The target is the ferrous iron transporter FeoA-like domain-containing protein from Oerskovia.

Target sequence: MNLAEVPPGTHVVLTSARAGARLTPTSDVRLRELGLRPGAGVTVALRTPFGGRVVLVGRRRIALDAATVRRFETAP

Starting nanobody, numbered sequentially: QVQLVESGGGLVQAGGSLRLSCAASGSSISGLVVGWYRQAPGKQRELVAAIFPVSPPKYADSVKGRFTLSRDNAKNTVYLQMNSLKPEDTAVYYCNVVADRDYWGQGTQVTVSS

The predicted pose of the binder on its target:
Amino acid sequence: MNLAEVPPGTHVVLTSARAGARLTPTSDVRLRELGLRPGAGVTVALRTPFGGRVVLVGRRRIALDAATVRRFETAP
Amino acid sequence: QVQLVESGGGLVQAGGSLRLSCAASGSSISGLVVGWYRQAPGKQRELVAAIFPVSPPKYADSVKGRFTLSRDNAKNTVYLQMNSLKPEDTAVYYCNVVADRDYWGQGTQVTVSS
Repeated sequence: MNLAEVPPGTHVVLTSARAGARLTPTSDVRLRELGLRPGAGVTVALRTPFGGRVVLVGRRRIALDAATVRRFETAP
Repeated sequence: QVQLVESGGGLVQAGGSLRLSCAASGSSISGLVVGWYRQAPGKQRELVAAIFPVSPPKYADSVKGRFTLSRDNAKNTVYLQMNSLKPEDTAVYYCNVVADRDYWGQGTQVTVSS
């Protein structure tokens, strides 16, 4: 399931990440630098406006919009 | 633990502009989503716009093209530029930050006369 389908309070592992639909390689690099890469453990904490998520990655909270969270596939 | 203070509201004629500010203290907002909501008398509070750390801002259809959201991380502040204002934009505008929970300001009144 993708990260947008993961209920709040659930811990998952990112299994893959699709590149952004537009030419925004800086955004993709920033996401990986923030720890959002295959193999990372992520906890979904809260929902955001416009269908995004706040996630916990390592020791940080990161707000991701809906399009971004749909780019990440997950496993338990 | 996050305090939000809105400012910049007021009375303006239709077609005019206002710039709202949301100043945050207690915690940095640079990694957080900041939203603007509004509530007109007798109506439910509605989402207007939100800005994410990595993505472009998002807007409700009713304000798209007229409102612009920006962030100044050095000042820990978010701005909502409202152009081409209509009487339908009359409301109390609230700033929201989603961190460990939702945090809200006390709101700023915007009144647009015809």

All structures and binding effects here are predicted from computer models, not measured.

## Trial 1: R101V

Problem: Does R101V, in CDR3, give the target a stronger predicted partner than the starting design?

Solution: No, a weaker one. Arginine and valine both only graze target Leu46, so local contacts explain little. Elsewhere, binder Val54 loses its packing against target Leu31.

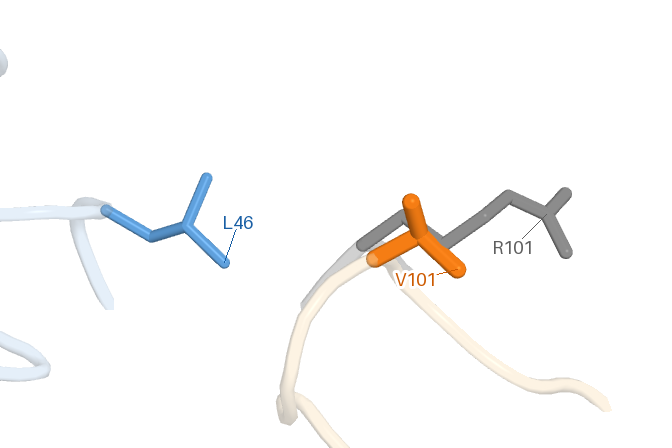
R101V beside target Leu46, with the old side chain gray, the new one orange and target residues blue. In every panel, a dashed line is a polar contact in that particular model; the text goes by what most predictions agree on, which may be fewer bonds.

## Trial 2: S55V

Problem: Would S55V, in CDR2, strengthen the modelled grip?

Solution: No, it weakens it greatly. Valine still touches target Asp65 but lacks serine's hydrogen bond to it. Binder Gly31 and Phe52 also lose their hold on target Ala63, and Phe52 leaves target Thr48, suggesting that the branched side chain crowds the binder out of position.

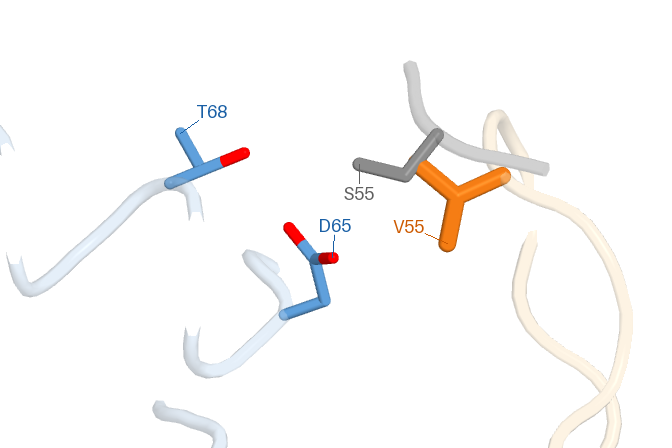
S55V with target Asp65 and Thr68.

## Trial 3: P53Q

Problem: Is P53Q, in CDR2, expected to enhance or reduce affinity?

Solution: It is expected to reduce it sharply. Proline rests on target Ala63, whereas glutamine finds no steady partner. Binder Gly31 and Val33 also lose Ala63, and Phe52 loses target Thr48. The rigid ring probably holds the loop in shape.

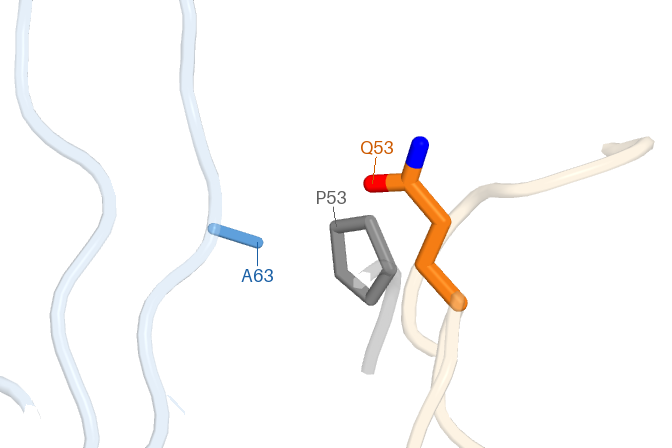
P53Q with target Ala63.

## Trial 4: K58G

Problem: Does K58G, in CDR2, make a stronger predicted partner?

Solution: No, a far weaker one. Lysine lies against target Phe50 and forms a salt bridge with target Asp65. Glycine has no side chain for either job, which may be why the binder has no reliable placement.

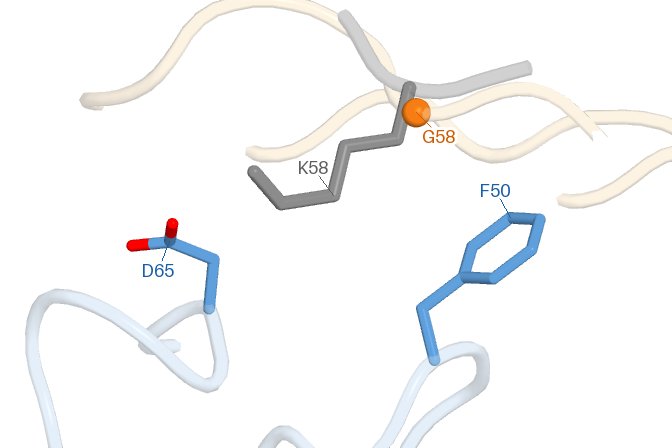
K58G with target Phe50 and Asp65.

## Trial 5: K58H

Problem: Would K58H tighten the modelled grip?

Solution: Yes, it tightens it. Histidine keeps the packing against target Phe50 and Asp65 and replaces the salt bridge with a hydrogen bond. Its polar ring plausibly suits an aromatic neighbour and an acidic one at once. K58H is carried forward as the current lead.

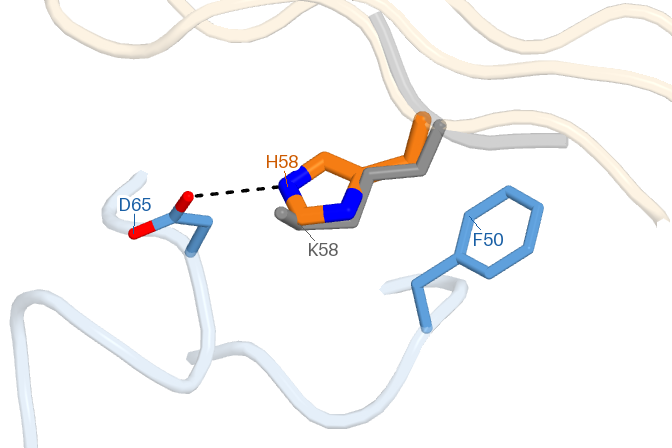
K58H with target Phe50 and Asp65.

## Trial 6: V54E

Problem: Should V54E, in CDR2, raise or lower predicted affinity?

Solution: It lowers it. Valine packs against the target helix at Ser27 and Leu31, while glutamate forms a salt bridge with target Arg30 instead. Binder Phe52 and Pro56 pick up target Gly52 and Pro25 respectively, but binder Gly31, Val33 and Phe52 all lose target Ala63. The charge pair apparently cannot repay that shift.

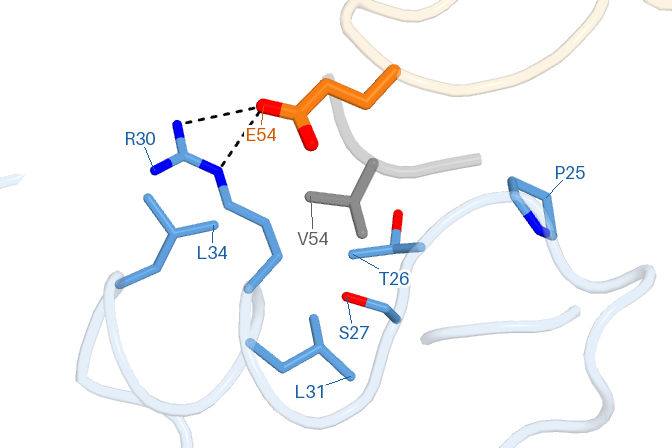
V54E with target Ser27, Arg30 and Leu31.

## Trial 7: D100E

Problem: Does D100E, in CDR3, make a stronger predicted partner than the current lead?

Solution: No, an equivalent one. Both acidic side chains merely brush target Leu46 and Arg61. Binder Leu32 gains packing against Arg61 without clear benefit, and Asp100 stays.

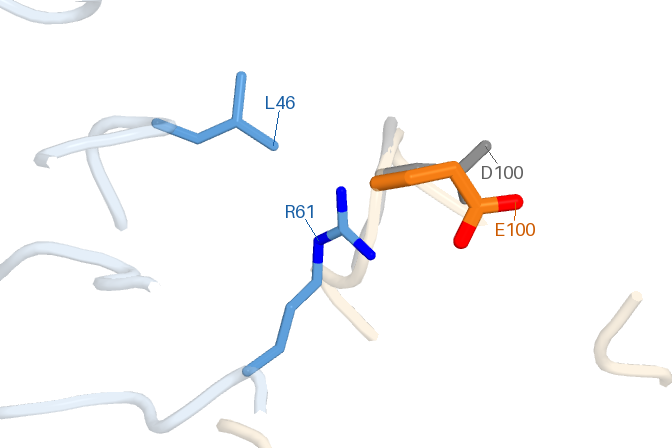
D100E with target Leu46 and Arg61.

## Trial 8: N96S

Problem: Would N96S, in CDR3, strengthen the modelled grip?

Solution: No, it stays roughly where it was. Asparagine only skims target Pro49 and serine makes no lasting contact, so little seems to be at stake. The current lead keeps Asn96.

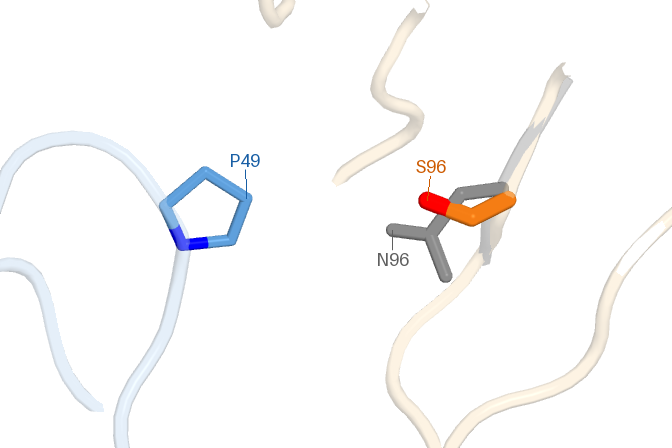
N96S with target Pro49.

## Trial 9: F52S

Problem: Is F52S, in CDR2, expected to enhance or reduce affinity?

Solution: It is expected to reduce it severely. Phenylalanine spans target Thr48, Ala63, Leu64 and Asp65. With serine, the model settles on no trustworthy complex, probably because a small polar group cannot cover that surface.

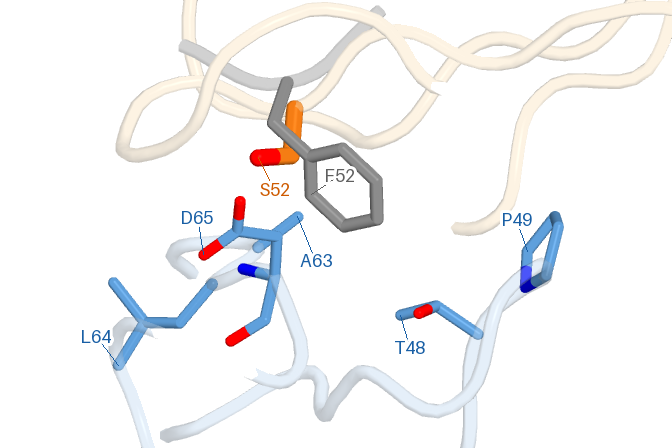
F52S laid onto the earlier design's pose, with target Thr48, Ala63, Leu64 and Asp65.

## Trial 10: V98N

Problem: Does V98N, in CDR3, make a stronger predicted partner?

Solution: No, a much weaker one. Valine nestles against target Leu46 and Val54, while asparagine only grazes target Leu46 and Arg47. A polar amide seems ill suited to this hydrophobic patch, despite a new hydrogen bond from binder Ala99's backbone to target Arg61.

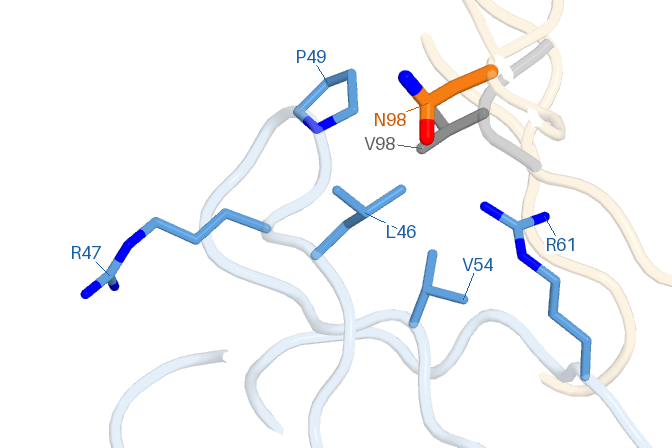
V98N with target Leu46, Arg47, Val54 and Arg61.

## Trial 11: A50I

Problem: Would A50I, in CDR2, firm up the modelled grip?

Solution: No, it loosens it drastically. Alanine sits against target Pro49 and Phe50, and with isoleucine the binder's position becomes uncertain. The spot is hydrophobic, but likely too tight for the added bulk.

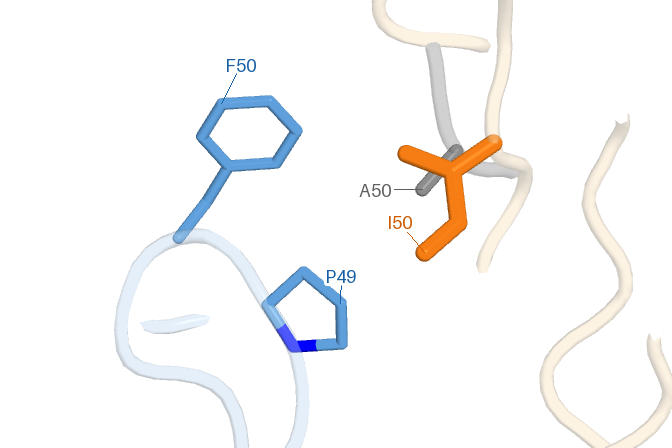
A50I with target Pro49 and Phe50.

## Trial 12: S55I

Problem: Should S55I raise or lower predicted affinity?

Solution: It lowers it steeply. In the current lead, serine hydrogen-bonds to target Asp65 and Thr68. Isoleucine yields no dependable binding arrangement. As with valine, a branched hydrophobic group probably crowds this polar corner.

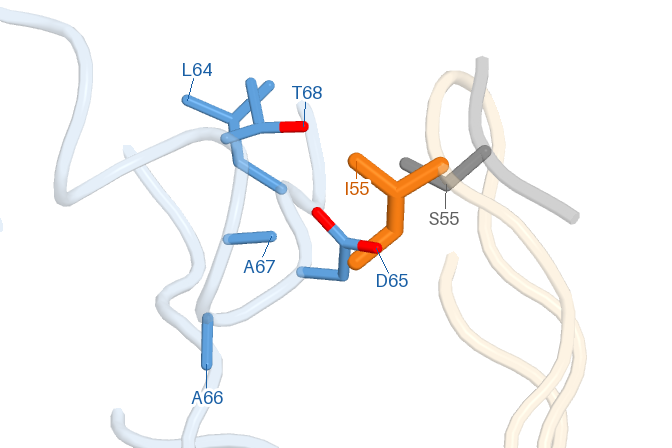
S55I laid onto the earlier design's pose, with target Asp65 and Thr68.

## Trial 13: V98S

Problem: Does V98S offer the target a stronger predicted partner?

Solution: No, a far weaker one. Valine's packing against target Leu46 and Val54 gives way to a complex that cannot be placed with confidence. Serine and asparagine together suggest that this position needs a nonpolar side chain.

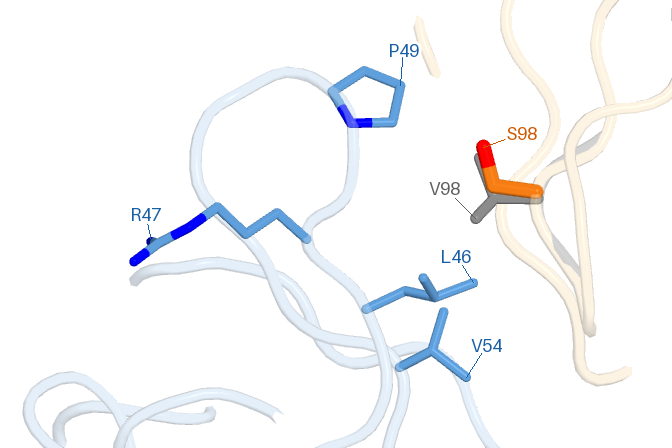
V98S laid onto the earlier design's pose, with target Leu46 and Val54.

## Trial 14: S55G

Problem: Would S55G strengthen the modelled grip?

Solution: No, it is about unchanged. Glycine gives up the hydrogen bonds to target Asp65 and Thr68 and just brushes target Ser27 and Asp65, while binder Phe52 gains target Gly52. Those bonds therefore look dispensable, and bulk better explains the valine and isoleucine results. Ser55 stays.

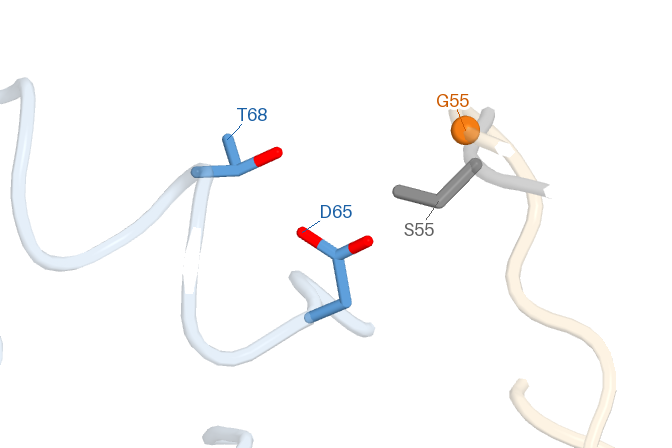
S55G with target Asp65 and Thr68.

## Trial 15: D100G

Problem: Is D100G expected to enhance or reduce affinity?

Solution: It is expected to reduce it greatly. Aspartate lightly touches target Leu46 and Arg61, and glycine only Leu46, which hardly explains so large a drop. However, binder Val98 loses target Val54. Since glutamate is tolerated, glycine may leave CDR3 too flexible or remove a helpful charge.

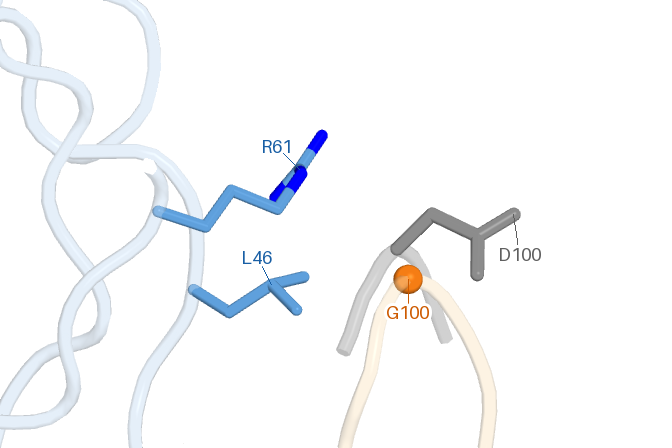
D100G with target Leu46 and Arg61.

## Trial 16: F52K

Problem: Does F52K make a stronger predicted partner?

Solution: No, a much weaker one. Phenylalanine's broad contact with target Thr48 and Ala63 through Asp65 is replaced by no convincing fit. Although lysine could in principle pair with Asp65, it seems no better than serine at standing in for a flat, hydrophobic ring.

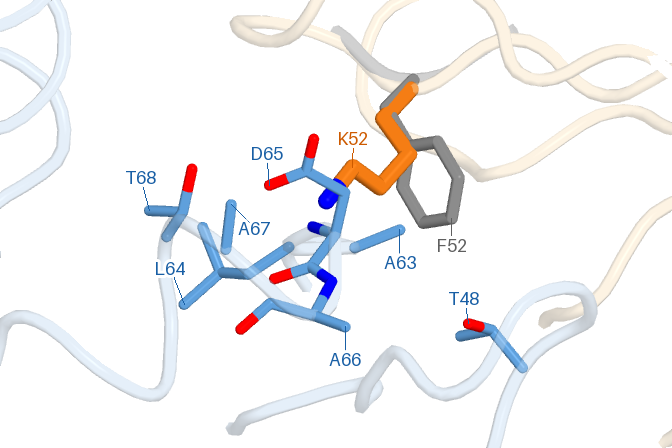
F52K laid onto the earlier design's pose, with target Thr48, Ala63, Leu64 and Asp65.

## Trial 17: G31L

Problem: Would G31L, in CDR1, tighten the modelled grip?

Solution: Yes, it tightens it. Glycine offers only a backbone hydrogen bond to the backbone of target Ala63. Leucine keeps that bond and adds packing against target Leu34, Arg60 and Ile62, while binder Leu32 gains target Arg61. The new side chain appears to fill unused, largely hydrophobic space between helix and strand. G31L is carried forward.

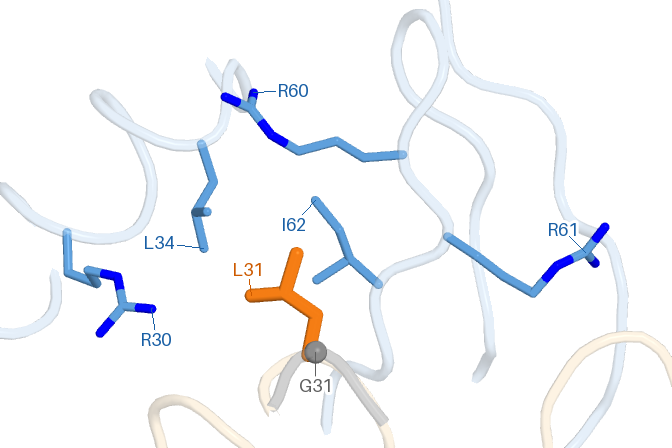
G31L with target Leu34, Arg60, Arg61 and Ile62.

## What the target wants

The best design is G31L+K58H, with a confidently modelled interface and far better predicted binding than the start.

Final sequence: QVQLVESGGGLVQAGGSLRLSCAASGSSISLLVVGWYRQAPGKQRELVAAIFPVSPPHYADSVKGRFTLSRDNAKNTVYLQMNSLKPEDTAVYYCNVVADRDYWGQGTQVTVSS

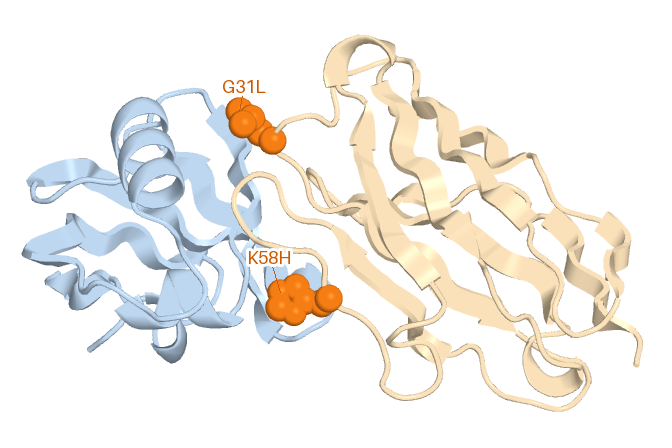
The final complex, with the target pale blue, the binder pale orange and the side chains of G31L+K58H as orange spheres.

The predictions favor a binder that holds the target's strands with well-fitted nonpolar side chains. Binder Phe52 supplies a ring across target Thr48 and Ala63 through Asp65, Pro53 rests on target Ala63, and Val98 covers target Leu46 and Val54. Binder Leu31 reaches target Leu34 and Ile62 while keeping its backbone bond to Ala63, and binder Val54 meets the helix at target Ser27 and Leu31. Binder Val33 and framework Leu47, both untested, also pack around target Pro49.

Beside target Phe50 and Asp65, the predictions favor a side chain at binder position 58 that both packs and bonds, with histidine ahead of lysine. They favor small residues at binder positions 50 and 55 and an acidic one at 100.

In the binder, they argue against branched bulk at 50 or 55, polar replacements at 52, 53 or 98, glycine at 58 or 100, and valine in place of Arg101. They also disfavor gaining a salt bridge at the cost of the contacts around target Ala63.